# Shaping a minibinder against a bacterial Smr domain-containing protein

A methionine on a helix, with a phenylalanine one turn away and charged residues and histidines around it, marks the binding site on this bacterial Smr domain-containing protein. The binder is a helical miniprotein of 82 residues. All structures and binding effects here come from computation, not experiment.

Target sequence: MRRPAVPPPLAALDRRLAQRLSRGQLEPDARLDLHGDGLEVARMKLFHFIEAQRRAGSRLILVITGKGASPFARHTLHGVGFFHAPEREGRLRREVPNWLHEVHFRDHVSGFQPAHPRHGGGGAYYLRLRRTPQHP

Starting binder: MSREEREAEEVARERGFSARQRRKFRIFLRVAREAGAESFSRLSPGRLLEYFSFFLYIAKSSGLSDEEAAEVFLAIVEVLRA

Predicted complex (target, then binder):
Amino acid sequence: MRRPAVPPPLAALDRRLAQRLSRGQLEPDARLDLHGDGLEVARMKLFHFIEAQRRAGSRLILVITGKGASPFARHTLHGVGFFHAPEREGRLRREVPNWLHEVHFRDHVSGFQPAHPRHGGGGAYYLRLRRTPQHP
Amino acid sequence: MSREEREAEEVARERGFSARQRRKFRIFLRVAREAGAESFSRLSPGRLLEYFSFFLYIAKSSGLSDEEAAEVFLAIVEVLRA
């Protein structure tokens, strides 16, 4: 019985690519906006989008998660406690990296990096897709 | 409630899905339809198996047995390919 191959772990993006992305000098091949979605919906949307884009030949995609919660509270009490509330949202921002480390995602994604401000900054990630599989 | 959501609820009722099965069924169908029926209706067998593996993985983490998750996935495939 043959064991299936385990996909490689995520790796840092190539230095030249990472540098161009950090400078805002590259455009993603496609983008997916997950902000406002619940975690289950977002996880399924992300998997589908990644799989479809990889087969279409895309190598770089942008995933918009929305930023983590502002240090400002969503529950404003008339001038009291507003600015001391802990972060309340940002679960997508935190969870997307965790999902990308999972086997099913690592089959398709080789690495990721926070986006440049022009593409959403702390509210988005660039994902580097592995080359299109030669045989599906 | 949208027409697609009513349709999904009817299928779930006919299949006797539990509440957890209904939730996964609704979410996956919604995602599939928002991505475009063309992308799901045209999946090759190899790609379909990849989606099945992924679905089982996430459904198990949500407390579905393998049998419950497989029942949901088969219903999803039937709806999307009908």

Each mutant carries substitutions in the binder and is compared with the working design, the best one up to that point.

## 1. Tyr57→Ser

Tyr57→Ser is computed to be favorable and enters the working design. On binder helix 4, the tyrosine rests against target Glu102 and His104, whereas serine only grazes target Arg43 and His104. Binder Glu50 also loses its salt bridge to target Arg55. A small residue may fit better here, but the contacts do not explain the gain.

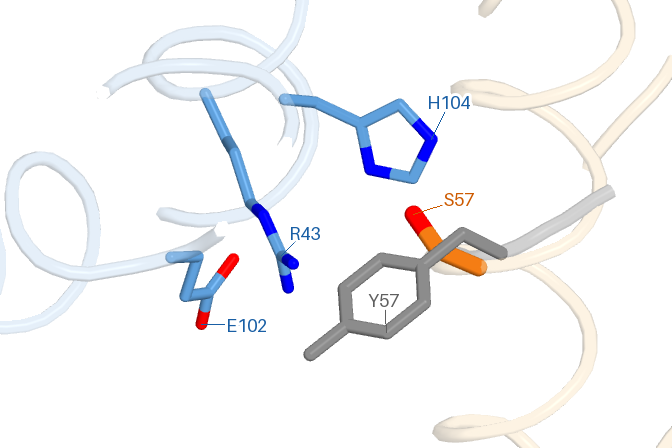
Tyr57→Ser, with the old side chain in gray, the new one in orange, and target Arg43, Glu102 and His104 in blue. Each close-up shows one of several predicted models, with close polar atoms joined by dashes; the text counts only contacts that most of the models share.

## 2. Ala35→Asn

With Ala35→Asn, predicted affinity is much lower. Either side chain on binder helix 2 touches target His48. Binder Ser39 gains a hydrogen bond to target Arg55, while binder Glu34 loses its salt bridge to target Lys45. A polar amide may be costly to bury here without a hydrogen-bond partner.

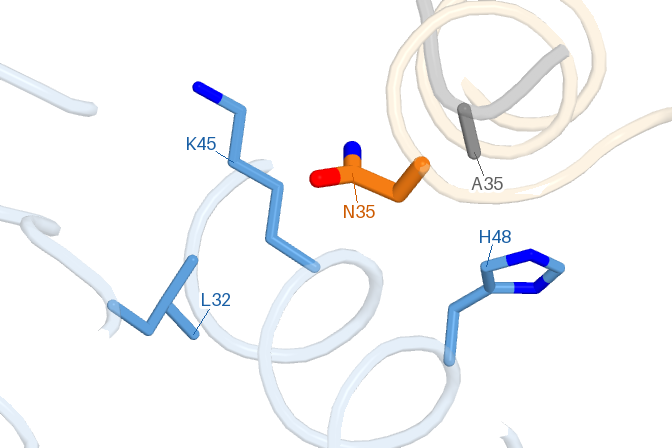
Ala35→Asn beside target Leu32, Lys45 and His48.

## 3. Arg23→Gly/Phe54→Leu

The pair Arg23→Gly/Phe54→Leu is computed to be unfavorable. Glycine removes a salt bridge from helix 2 to target Glu40 and may loosen that helix. On helix 4, leucine keeps the phenylalanine's contacts with target Met44, Phe47 and His104 but loses Arg43 and Phe105. New contacts elsewhere, including binder Phe55 against target Met44, do not compensate, and the two substitutions' effects cannot be separated.

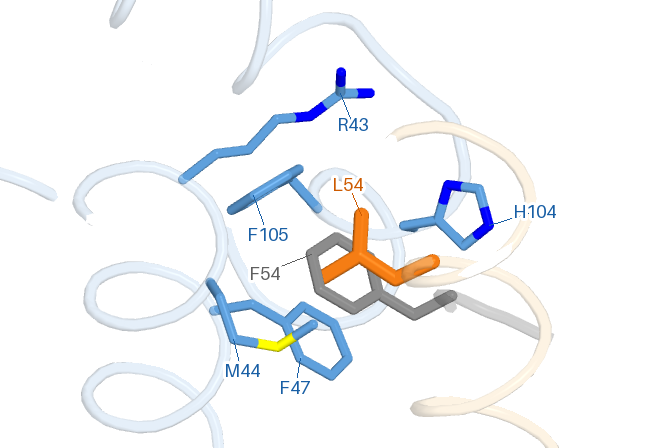
Phe54→Leu among target Arg43, Met44, Phe47, His104 and Phe105.

## 4. Ile27→Glu

Ile27→Glu lowers predicted affinity. The isoleucine on helix 2 lies against target Glu40, Val41 and Met44. Glutamate gives up that packing and puts a negative charge near target Glu40, which also loses its salt bridge with binder Arg23. Repulsion and lost nonpolar contact probably both contribute.

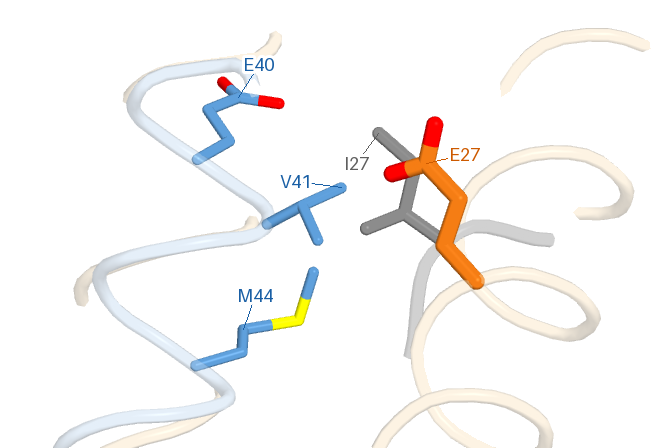
Ile27→Glu facing target Glu40, Val41 and Met44.

## 5. Ser57→Arg

Ser57→Arg is computed to be strongly unfavorable. Where serine brushes target Arg43 and His104, arginine brings a long, positive side chain close to that same Arg43. Repulsion is a likely cause, and since serine also outperforms tyrosine, bulk may matter too.

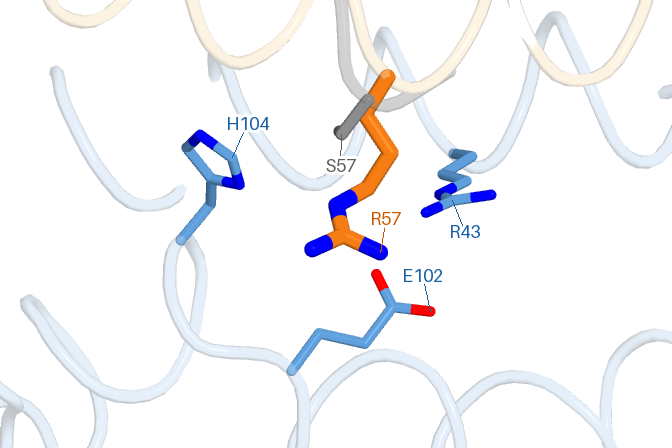
Ser57→Arg near target Arg43, Glu102 and His104.

## 6. Val31→Asp

Predicted affinity is far lower for Val31→Asp. Valine on helix 2 nestles among target Val41, Met44 and Lys45, and with aspartate the binder can no longer be placed reliably. Burying a carboxylate against valine and methionine presumably costs more than the nearby lysine can repay.

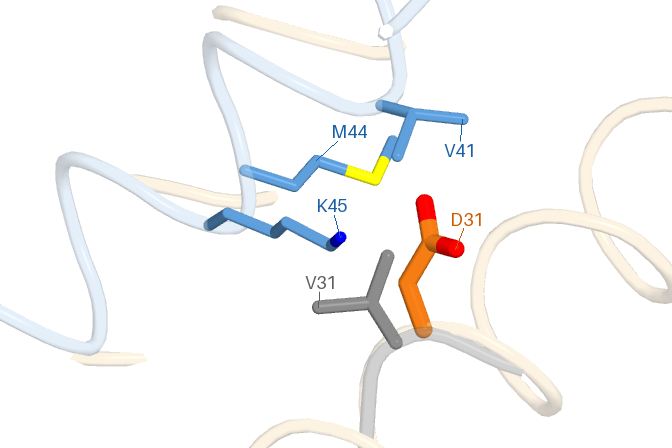
Val31→Asp, overlaid on the earlier design's pose, with target Val41, Met44 and Lys45.

## 7. Tyr51→Trp/Phe54→Ser

Together, Tyr51→Trp/Phe54→Ser are computed to be highly unfavorable. On helix 4, binder Tyr51 leans on target Phe47 and Glu51 and hydrogen-bonds to target His48, while binder Phe54 covers the patch around target Met44 and Phe47. The mutant's binding mode is uncertain. Tryptophan adds bulk and lacks the hydroxyl, and serine removes a large nonpolar surface, so either could be responsible.

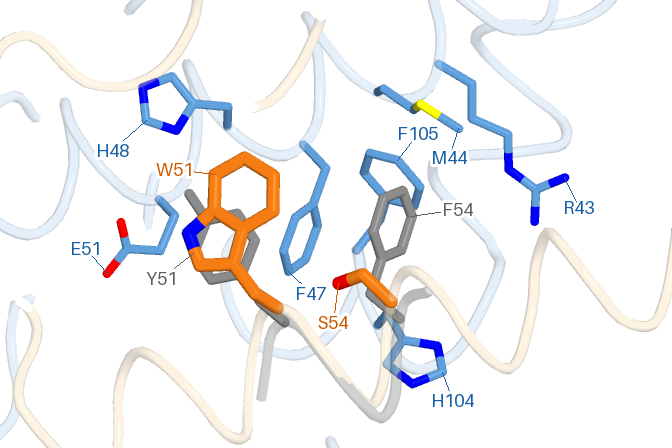
Tyr51→Trp/Phe54→Ser, overlaid on the earlier design's pose, with target residues including Met44, Phe47, His48 and His104.

## 8. Tyr51→Asp/Ile58→Phe

Tyr51→Asp/Ile58→Phe gives much lower predicted affinity, and no dependable model of the complex emerges. Aspartate would replace an aromatic ring with a negative charge near target Glu51. Farther along helix 4, phenylalanine may crowd the spot where isoleucine meets target Arg43 and Met44. Neither substitution is tested alone.

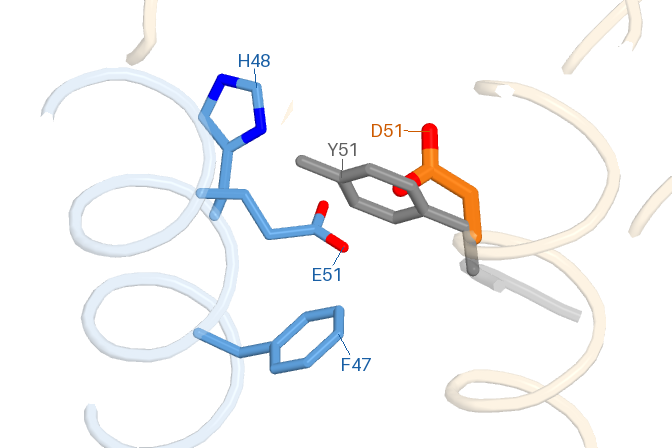
Tyr51→Asp beside target Phe47, His48 and Glu51.

## 9. Phe54→Lys

Phe54→Lys is computed to be very unfavorable. The phenylalanine sits among target Arg43, Met44, Phe47, His104 and Phe105, and with lysine the binder's position is unresolved. This largely nonpolar patch, edged by an arginine, is probably a poor home for a positive charge.

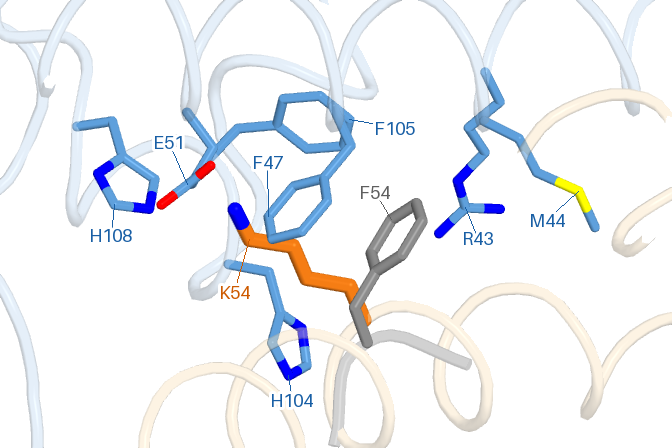
Phe54→Lys, overlaid on the earlier design's pose, with target residues including Arg43, Met44, Phe47 and Phe105.

## 10. Ile27→His/Phe54→Ile

For Ile27→His/Phe54→Ile, predicted affinity is far lower, and the modelled arrangement is too uncertain to yield contacts. Histidine would bring a polar ring to target Val41 and Met44. Isoleucine at binder position 54 stays nonpolar, but its branch near the backbone may fit poorly beside target Phe47. The loss could come from either or both.

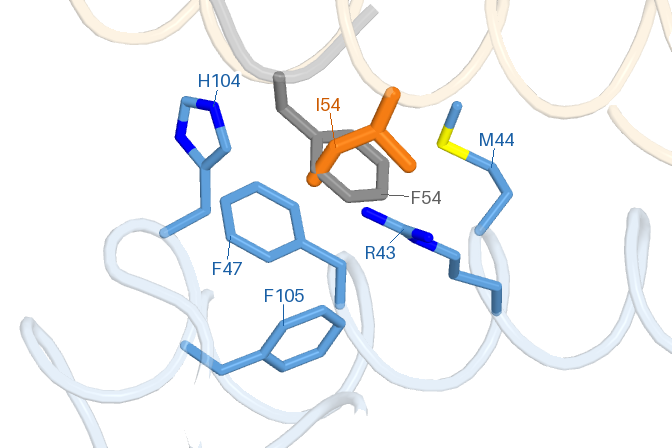
Phe54→Ile with target Arg43, Met44, Phe47, His104 and Phe105.

## 11. Glu34→Asn

Glu34→Asn sharply lowers predicted affinity. The glutamate on helix 2 forms a salt bridge with target Lys45. In the mutant the binder shifts, so that asparagine lies against target Phe47 and His104 and hydrogen-bonds to the latter, while binder Ser53 loses its own bond to that histidine. The charge pair may help set the binder's orientation.

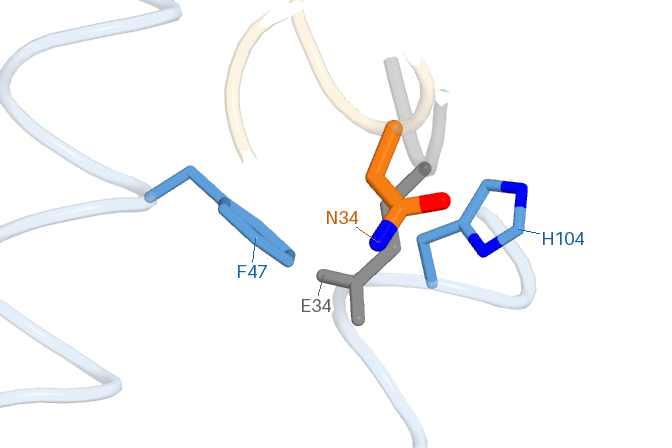
Glu34→Asn, with the old binder overlaid on the new pose, near target Phe47 and His104.

## 12. Phe54→Leu/Ser61→Arg

Phe54→Leu/Ser61→Arg is computed to be favorable, and both join Ser57 in the working design. Leucine loses target Phe105 but retains Arg43, Met44, Phe47 and His104, including the backbone hydrogen bond to His104. Binder Phe55 now reaches target Met44, binder Phe28 meets target Glu40, and binder Ser57 hydrogen-bonds to target Arg43. In exchange, binder Arg23 loses its salt bridge, and binder Ile27 and Val31 lose some packing.

At position 61 on helix 4, serine scarcely reaches target Arg43, and arginine puts a like charge near it, which does not explain a gain. Leucine also appears in the unfavorable mutant 3, so its partner substitution seems to matter, but neither change can be credited alone.

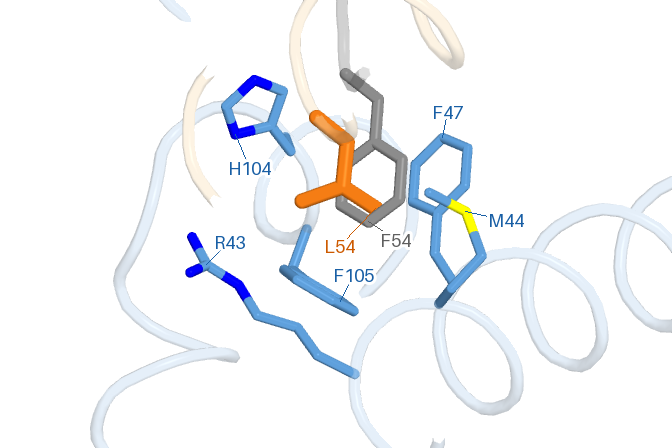
Phe54→Leu against target Arg43, Met44, Phe47, His104 and Phe105.

## 13. Arg47→Gly

With Arg47→Gly, predicted affinity is much lower. Although close to target Arg55, this helix 4 arginine lies along target Glu51 and forms a salt bridge with it. The glycine mutant has no well-defined placement, plausibly because it both removes the charge pair and weakens the helix.

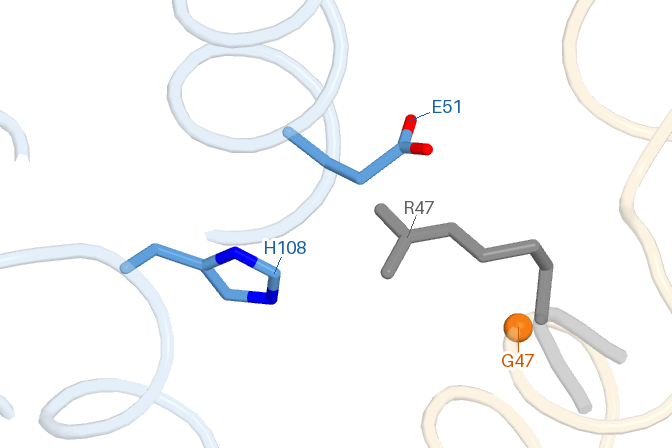
Arg47→Gly near target Glu51 and His108.

## 14. Ile58→Ser

Ile58→Ser is computed to be strongly unfavorable. Isoleucine fits against target Glu40, Arg43 and Met44, whereas serine skims the first two and misses the methionine. Helix 2 gains some packing, but binder Phe28 loses contact with target Glu40. Nonpolar bulk at position 58 appears important for covering target Met44.

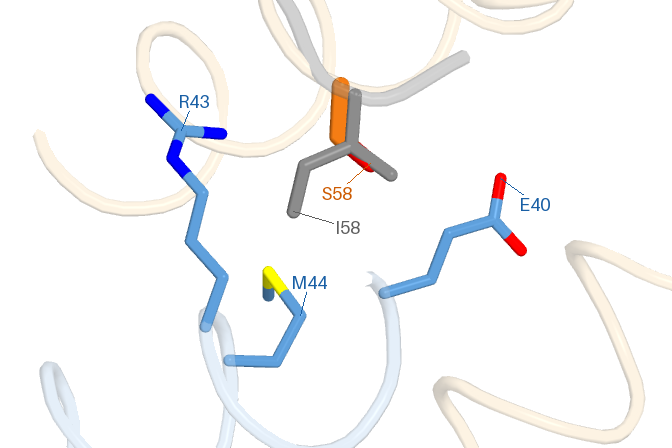
Ile58→Ser facing target Glu40, Arg43 and Met44.

## 15. Glu50→Ser

Glu50→Ser leaves predicted affinity about unchanged and is not kept. The helix 4 glutamate touches target Phe47 and hydrogen-bonds to target His108, but sits near the negative target Asp107. Serine makes only slight contact with target Phe47 and His104. Lost contact and relieved repulsion may roughly cancel.

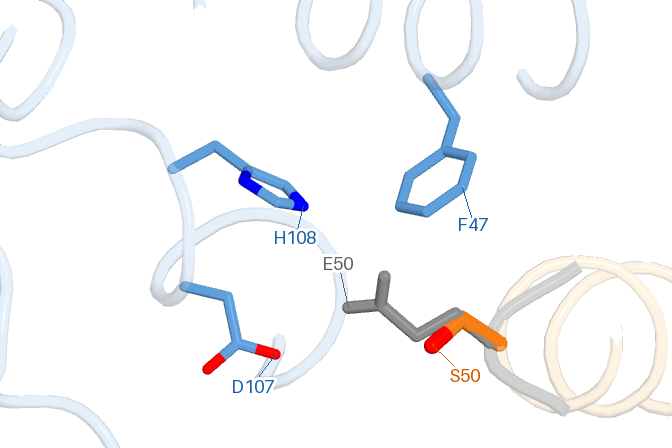
Glu50→Ser beside target Phe47, Asp107 and His108.

## 16. Ala35→Leu

Predicted affinity is higher with Ala35→Leu, which is carried into the working design. Alanine touches only target His48, while leucine also reaches target Lys45, and binder Glu34 gains a salt bridge to that lysine. Given the result with the similarly sized asparagine, nonpolar character seems to count here more than size alone.

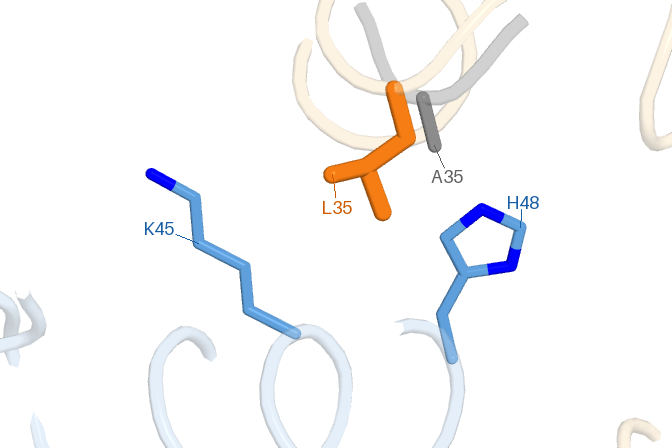
Ala35→Leu with target Lys45 and His48.

## 17. Glu50→Ser

Repeated with Leu35 in place, Glu50→Ser is computed to be roughly neutral, so glutamate stays. Serine keeps the contact with target Phe47, gives up the hydrogen bond to target His108 and removes a negative charge near target Glu51 and Asp107. The trade again appears even.

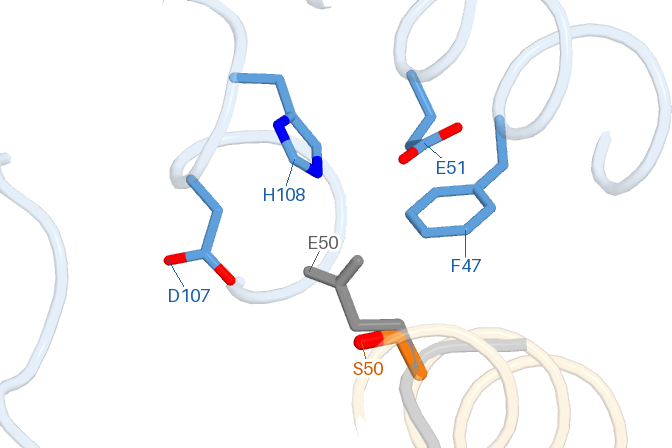
Glu50→Ser among target Phe47, Glu51, Asp107 and His108.

## The final design

The best design is mutant 16, which carries Ala35→Leu/Phe54→Leu/Tyr57→Ser/Ser61→Arg. Its predicted affinity is far higher than the starting binder's, and its interface is modelled with confidence. In this complex binder Arg61 forms a salt bridge with target Glu102, which may offset its closeness to target Arg43.

Final binder: MSREEREAEEVARERGFSARQRRKFRIFLRVARELGAESFSRLSPGRLLEYFSLFLSIAKRSGLSDEEAAEVFLAIVEVLRA

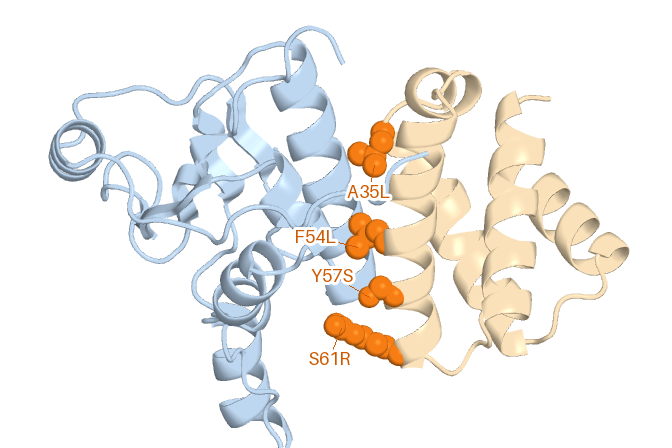
The whole final complex, with the target in pale blue, the binder in pale orange and side chains that differ from the start as orange spheres.

## What this target wants from a binder

The predictions favor nonpolar cover over target Val41, Met44 and Phe47, supplied by binder Phe28 and Val31 on helix 2 and Tyr51, Leu54, Phe55 and Ile58 on helix 4. Binder position 54 accepts phenylalanine or, alongside Arg61, leucine. Position 35 favors leucine against target Lys45 and His48, and position 57 favors a small serine beside target Arg43.

Around this core, the favored design pairs binder Lys24 with target Glu40, binder Glu34 with target Lys45, and binder Arg47 with target Glu51. Binder Tyr51 adds hydrogen bonds to target His48 and Glu51, though its contribution is never isolated. Binder position 50 takes glutamate or serine about equally.

The predictions argue against acidic residues at binder positions 27 and 31, lysine at 54, arginine at 57, asparagine at 35 and serine at 58. They also disfavor trading the charged Glu34 and Arg47 for asparagine and glycine, respectively.